# Substitutions in a minibinder against a Burkholderiales response regulatory domain-containing protein

The target is a response regulatory domain-containing protein from Burkholderiales.

Target sequence: MALITFIVEDNKTIRDNLIPSLEDLANAAVAGIAETENEAIAWLETHRGEWHLAVVDLFLKQGSGLGVLAACRERGDQQRVVVLSNYATSEMKARCAALGADAVFDKSNDLDAFFEYCNADRPSQLAPL

Starting binder sequence: SRDRRIALRALREARRRLGLPKVKFKLRRVKKRRRKSIFVAKLSNGLQFGFKVTRDKKGRVDVRTHELPFILPQ

Co-folded model of the target and the binder:
Amino acid sequence: MALITFIVEDNKTIRDNLIPSLEDLANAAVAGIAETENEAIAWLETHRGEWHLAVVDLFLKQGSGLGVLAACRERGDQQRVVVLSNYATSEMKARCAALGADAVFDKSNDLDAFFEYCNADRPSQLAPL
Amino acid sequence: SRDRRIALRALREARRRLGLPKVKFKLRRVKKRRRKSIFVAKLSNGLQFGFKVTRDKKGRVDVRTHELPFILPQ
Repeated sequence: MALITFIVEDNKTIRDNLIPSLEDLANAAVAGIAETENEAIAWLETHRGEWHLAVVDLFLKQGSGLGVLAACRERGDQQRVVVLSNYATSEMKARCAALGADAVFDKSNDLDAFFEYCNADRPSQLAPL
Repeated sequence: SRDRRIALRALREARRRLGLPKVKFKLRRVKKRRRKSIFVAKLSNGLQFGFKVTRDKKGRVDVRTHELPFILPQ
């Protein structure tokens, strides 16, 4: 069963590396990509319940990943939202948790933990979409 | 383990091709299934790699290497 994944990331070089890595290392199927807060919110509104994982960068050229977290705070039990950012200070982690993020990972230091998270066994109620 | 040794060999080859044969590293398995293992390596210079080690029903091994450099500063 592929991990249906939505990505919010505005840097093309990062997307070009991240997407193939997720597909191969996490058995992900990338169902959507957004580069701005507004684009991400629009995608999430039209795809309710149709994804397993959202991977959100906090620092976007237009808008903020914090706004994306707030917009998908309400979600199904099988849906997870994780932050993947260069700026994962303790304060920022607390802000993300308060907005409903399931985990926060630093791009420079935590890719092993990030891929471990993506590969973790899910509760048995994780239904096909 | 056998899959870990295979991943270590792939990492050695990747380091050689990049001119980094003596850079220290840490390799962690992040997934294990009967015929699949996923590893992530962190090098002391900040470079990171992912390795997917798979085996077919005949025991033939495939290794796919992903350089994860999109995290390094400009």

All structures and binding outcomes here are predictions drawn from modelled interfaces, not measurements.

## F51W

The starting binder is the first reference. Its F51, on strand 3, only grazes target L25 and is replaced by tryptophan. The design ranks lower and is set aside. No reliable pose emerges, so the cause is uncertain, though the larger ring may fit poorly within the binder itself.

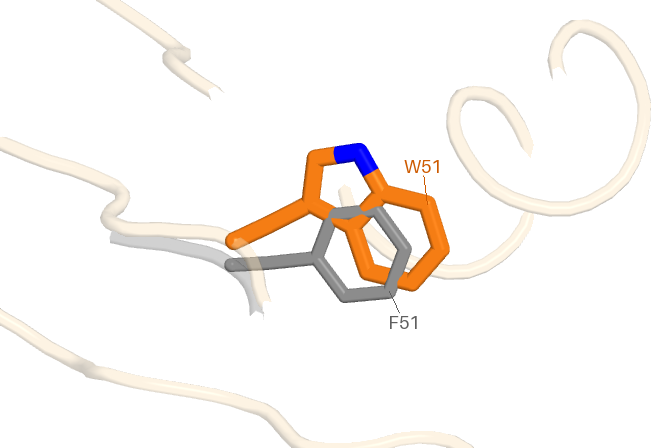
F51W overlaid on the reference pose, with the old side chain in gray and the new one in orange; target residues, blue in other close-ups, are too distant to be drawn. Each close-up shows one of several predicted models, with close polar atoms joined by dashes; a bond that most other predictions lack is treated as absent in the text.

## K31V

Binder K31, on strand 1, lies against target N119 and hydrogen-bonds to its backbone. With valine here, the modelled interaction gets much stronger, and this design becomes the reference. V31 still rests on N119, while binder R33 takes over the backbone hydrogen bond. Binder V30 and V40 lose contact with target F115, as does binder H66 with target P20. The β-branched valine may steady the strand enough to outweigh those losses.

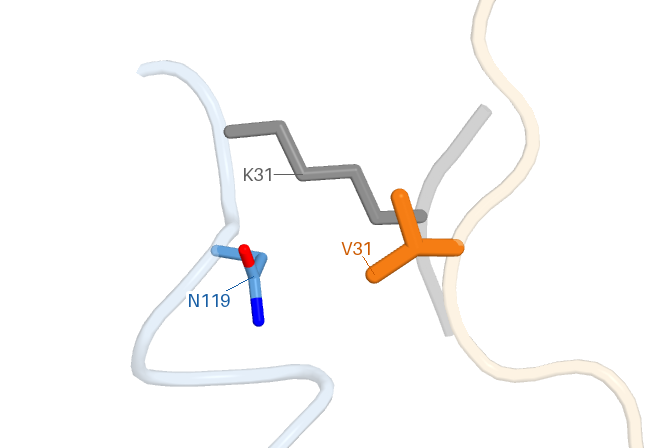
K31V beside target N119.

## L68D

L68, in a binder loop, sits against target L111 and F115. The aspartate design is predicted to bind far more weakly than the reference, so leucine stays. The complex cannot be modelled with confidence. A likely reason is the cost of stripping water from a carboxylate to place it against nonpolar side chains.

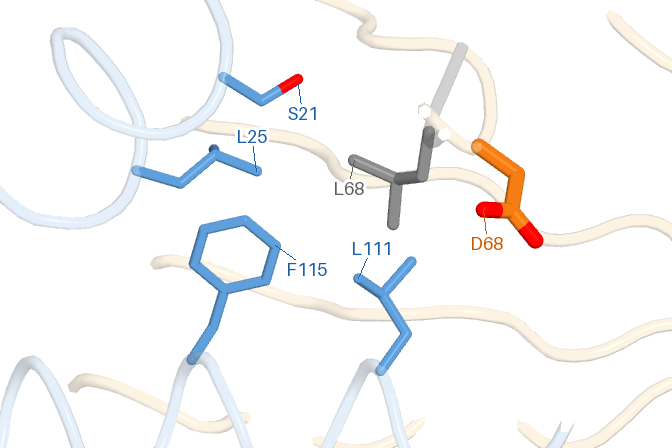
L68D with target S21, L25, L111 and F115.

## H66V

On binder strand 4, H66 contacts target S21, D24 and L25 and hydrogen-bonds to D24. Substituting valine ranks far lower, leaving the reference unchanged. The design has no dependable pose. Valine is probably too short to cover this stretch of helix, and its side chain cannot form the hydrogen bond.

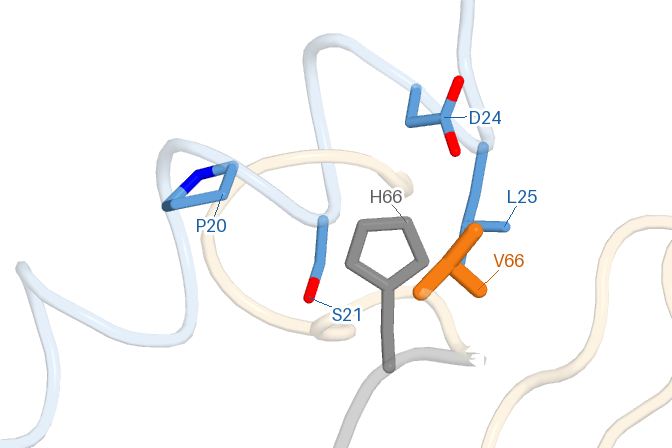
H66V overlaid on the reference pose, near target P20, S21, D24 and L25.

## V40W

Tryptophan replaces V40, a residue on binder strand 2 that touches target D112. The modelled interaction gets weaker, and valine is retained. W40 reaches target L111 and F115 as well as D112, but its neighbours adjust. Binder K42 trades its hydrogen bonds to target N109 and the S108 backbone for a bond to the N109 backbone and a salt bridge with D112. Binder V30 also loses target E116. The bulky ring may disturb more than it adds.

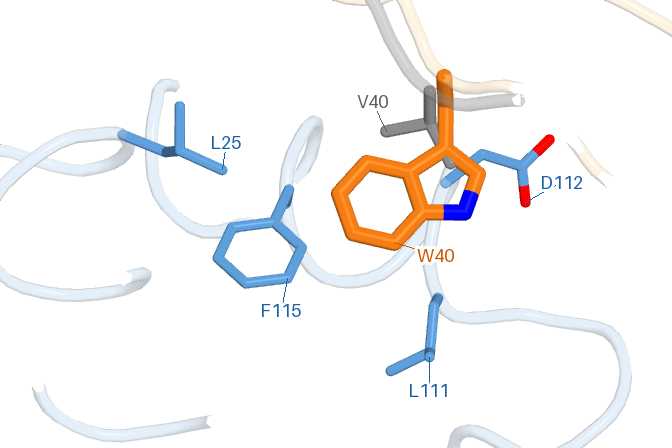
V40W among target L25, L111, D112 and F115.

## I38F

Binder I38, also on strand 2, leans on target L25. With phenylalanine in its place, the design ranks lower and is not kept. F38 touches both L25 and target N119, so lost contact does not explain the result. A flat ring may suit the site, or the strand, less well than a β-branched side chain.

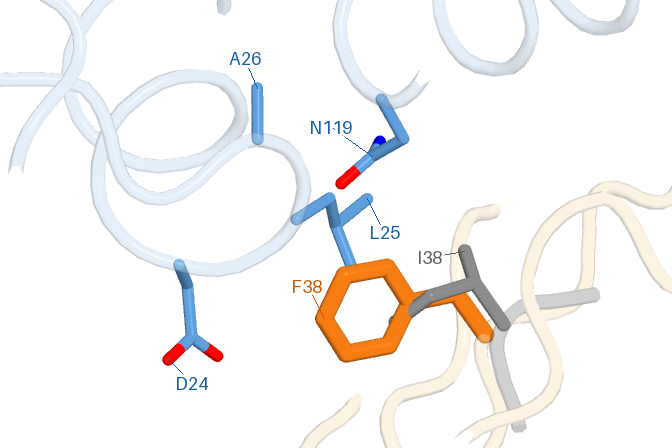
I38F with target D24, L25, A26 and N119.

## I38R

The same binder isoleucine, in contact with target L25, is changed to arginine. Predicted binding is much weaker, and the reference stands. No trustworthy pose is obtained. A long, charged side chain is presumably a poor partner for the leucine, even with the acidic target D24 nearby.

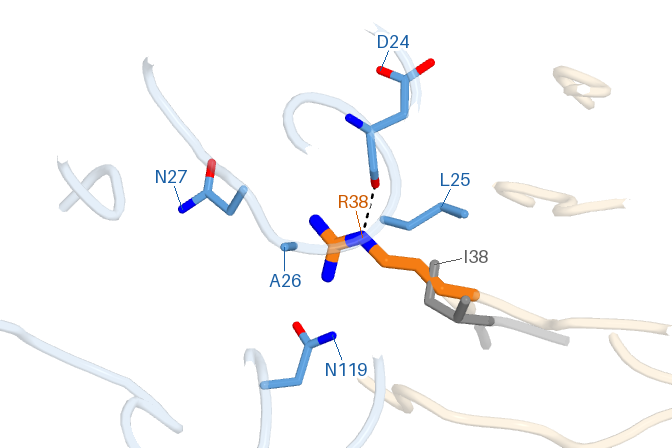
I38R with target D24, L25, A26, N27 and N119.

## R28Y

R28, on binder strand 1, lies along target D112 and forms salt bridges with D112 and E116. A tyrosine here ranks far below the reference and is dropped. The binder's placement becomes uncertain. Tyrosine gives up the charge pairing, and its rigid ring may also be hard to accommodate against this acidic helix face.

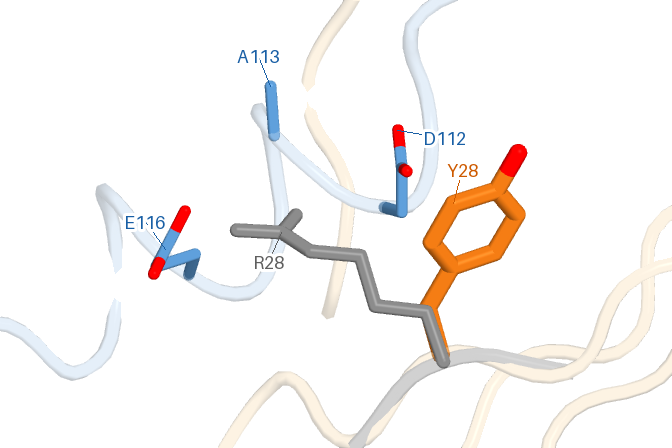
R28Y overlaid on the reference pose, near target D112, A113 and E116.

## I38L

Leucine takes the place of binder I38, which meets target L25. The design is predicted to bind more weakly, so isoleucine remains. L38 still touches L25, and the contacts offer no explanation. Phenylalanine, arginine and leucine all lack isoleucine's β-branch, which suggests that shape or strand preference matters alongside hydrophobicity.

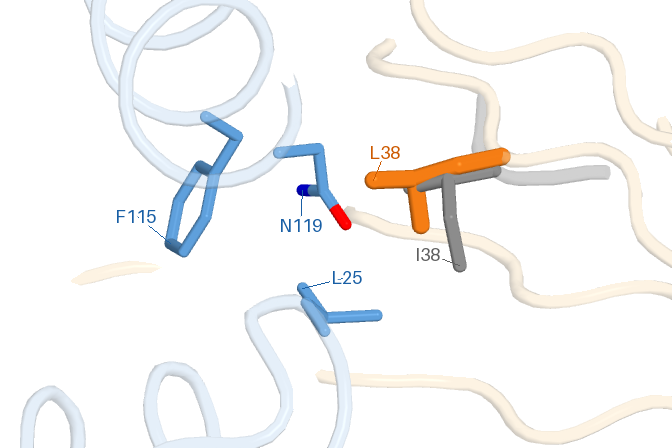
I38L with target L25, F115 and N119.

## P73N

P73, in the binder's C-terminal loop, has no lasting contact with the target. The asparagine design ranks higher and becomes the reference, now carrying K31V and P73N. N73 makes no persistent contact either, so the contacts do not account for the gain. Removing proline's backbone constraint may let the tail settle more comfortably.

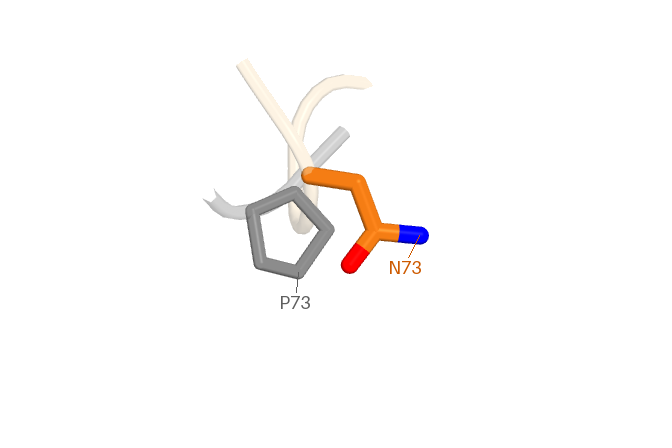
P73N, with no target residue close enough to be drawn.

## K42N

From binder strand 2, K42 hydrogen-bonds to target N109 and to the backbone of target S108. Changing it to asparagine makes the modelled interaction much weaker, and lysine is kept. N42 only brushes target N109 and D112. It appears too short to deliver a hydrogen-bond donor to this loop, and it also removes a positive charge near D112.

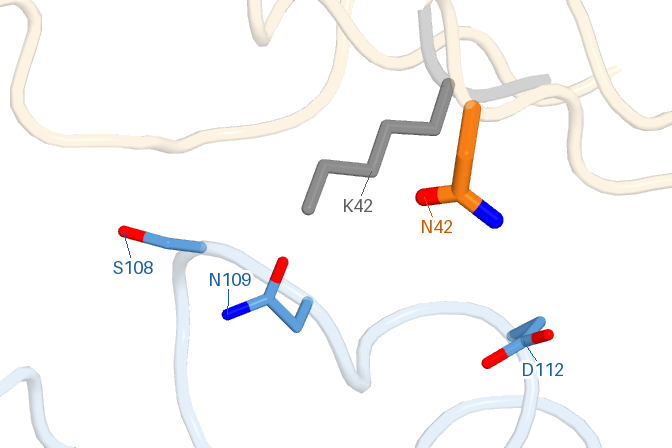
K42N with target S108, N109 and D112.

## Q48S

Binder Q48, on strand 3, hydrogen-bonds to the backbone of target K107 and rests against target L111. Serine leaves the ranking about the same, and the reference keeps glutamine. S48 makes only marginal contact with target S108 and L111. Binder V40 picks up target L111 and F115, while binder K42 settles against target N109 and loses its bond to the S108 backbone. The added packing may offset the lost hydrogen bonds.

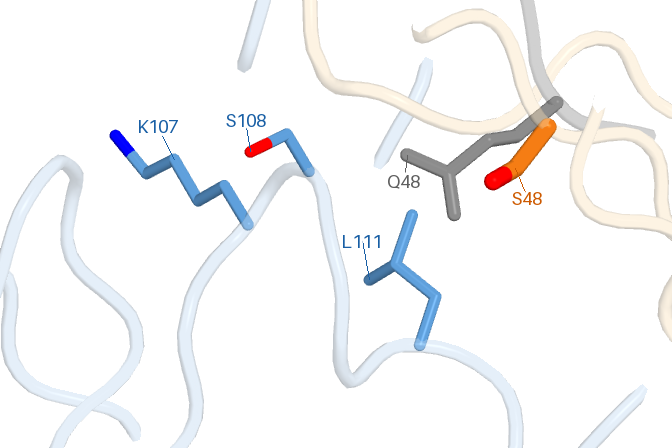
Q48S with target K107, S108 and L111.

## H66M

Methionine is substituted for binder H66, which covers target S21, D24 and L25 and hydrogen-bonds to D24. The design is predicted to bind far more weakly and is discarded. As with valine, the pose is unresolved. Since a longer nonpolar side chain also fares poorly, the site probably depends on histidine's polar ring more than on reach alone.

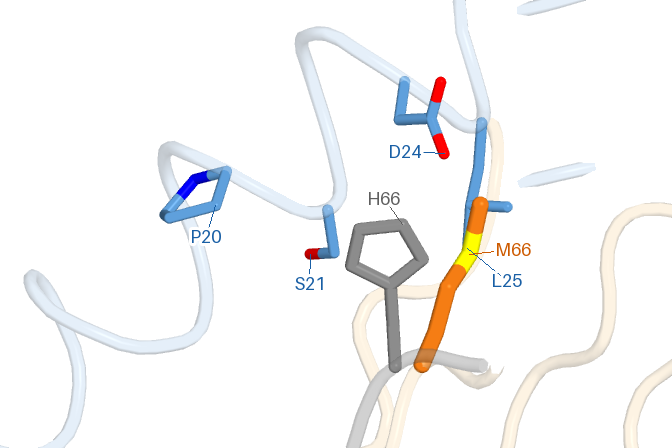
H66M overlaid on the reference pose, near target P20, S21, D24 and L25.

## R64N

In the current reference, R64 on binder strand 4 makes only glancing contact with target D24. Asparagine at this position ranks lower and is not carried forward. N64 does form a hydrogen bond to D24, but this may be worth less than the longer-range attraction of a positive charge.

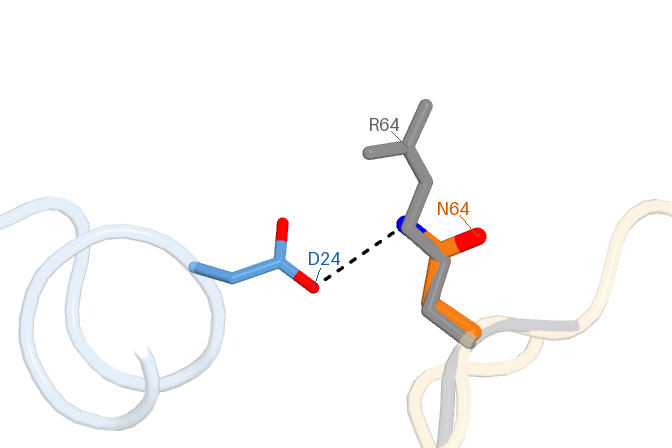
R64N beside target D24.

## R28N

Binder R28, the salt-bridge partner of target D112 and E116, is changed to asparagine. Predicted binding is essentially unchanged, and arginine stays in the reference. N28 hydrogen-bonds to D112, and binder V40 gains contact with target L111. The salt bridges thus seem replaceable by a compact polar contact. Tyrosine's penalty, seen in an earlier reference, more likely reflects its ring than the missing charge.

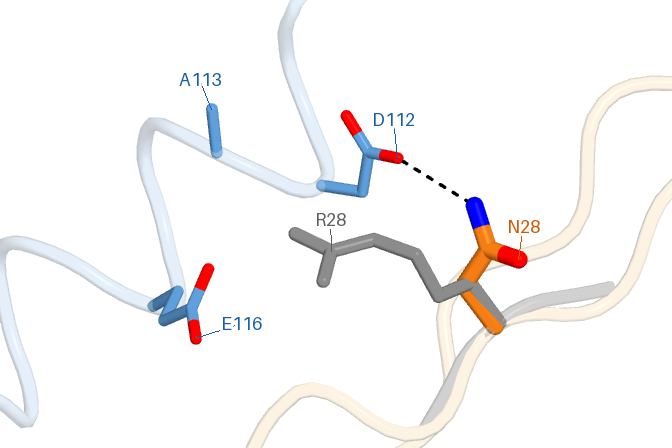
R28N with target D112, A113 and E116.

## I71N

I71, in the binder's C-terminal loop, touches target K107. With asparagine, the design is predicted to bind much more tightly, and I71N joins K31V and P73N in the reference. N71 contacts target K107 and S108, while binder F70 gains target I14 and binder V40 gains target L111. A polar side chain plausibly suits this polar target loop better and lets the binder's hydrophobic residues seat more fully.

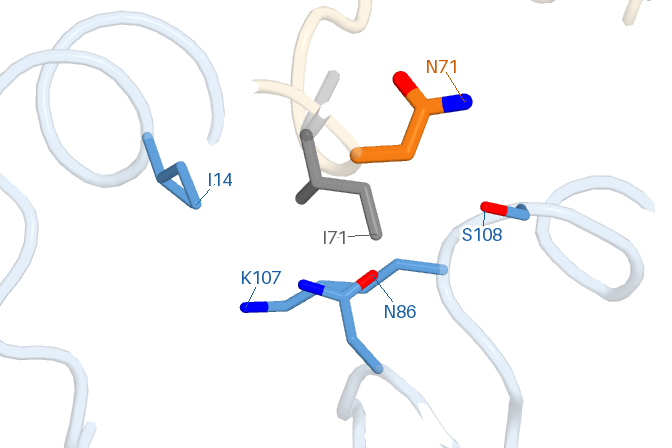
I71N with target I14, N86, K107 and S108.

## V30N

On binder strand 1, V30 lies against target D112 and E116. The asparagine design ranks far lower, so valine is retained. N30 hydrogen-bonds to D112 and to the backbones of D112 and E116, and touches target F115 and E116. However, binder R28 loses its salt bridge to E116, and binder V40 and F70 lose target L111 and I14, respectively. The new hydrogen bonds may not repay the cost of burying an amide and giving up a good strand-forming residue.

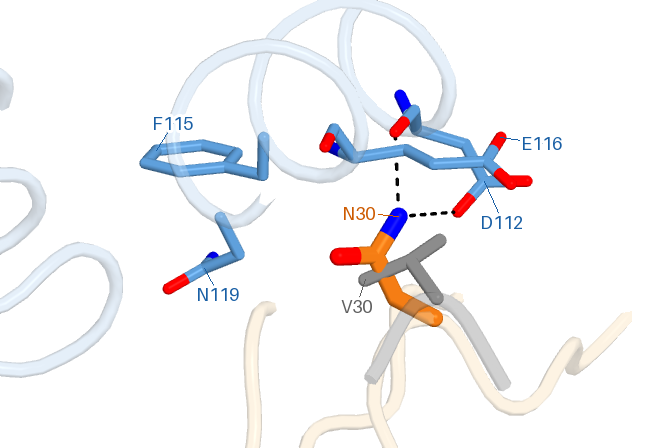
V30N with target D112, F115, E116 and N119.

## R64K

Binder R64, which forms a salt bridge with target D24 in the current reference, is replaced by lysine. The modelled interaction is about as strong as before, and the reference is unchanged. K64 only skims D24, while binder H66 gains contact with target P20. Taken with R64N, this suggests that a positive charge here matters more than a particular direct contact.

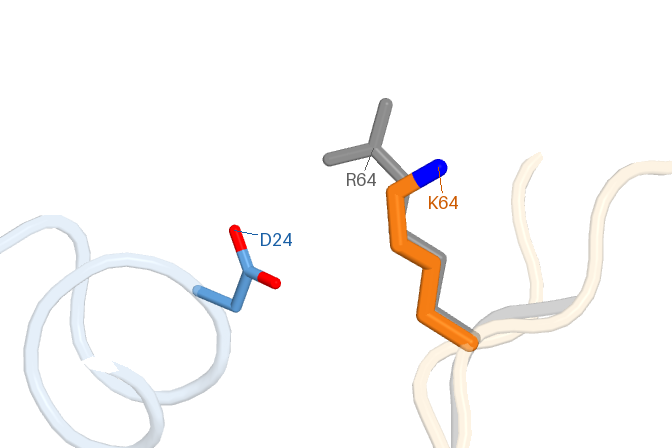
R64K beside target D24.

## The final design and what the predictions favor

The highest-ranked design carries K31V, I71N and P73N and is predicted to bind far more tightly than the starting binder, with a confidently modelled interface.

Final binder sequence: SRDRRIALRALREARRRLGLPKVKFKLRRVVKRRRKSIFVAKLSNGLQFGFKVTRDKKGRVDVRTHELPFNLNQ

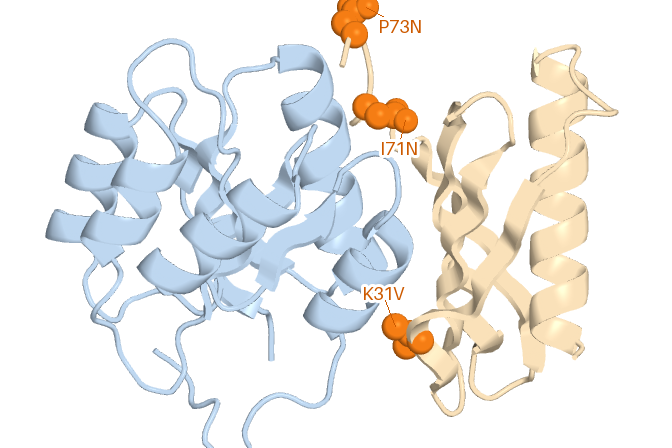
The whole final complex, with the target in pale blue, the binder in pale orange and the side chains that differ from the start as orange spheres.

The predictions favor aliphatic side chains of moderate size against the target's helices. Binder I38 meets target L25, binder V40 and L68 cover target L111 and F115, and binder V30 and V31 lie along target D112, E116 and N119. At binder strand positions 30, 31, 38 and 40, β-branched residues rank above every alternative tried.

Around this core, the models prefer histidine at binder position 66 and a positive charge at 64, both facing target D24, and a lysine at 42 that reaches target S108 and N109. Binder position 28 accepts arginine or asparagine, and 48 accepts glutamine or serine. In the binder's tail, asparagine is favored at 71 and 73, near F70, which contacts the target broadly but is not varied.

The predictions argue against aromatic rings at binder positions 28, 38 and 40, tryptophan at 51, charge at 38 or 68, nonpolar replacements at 66, and asparagine at 30, 42 or 64. Additional contacts alone do not ensure a stronger modelled interaction, particularly when they displace those of neighbouring residues.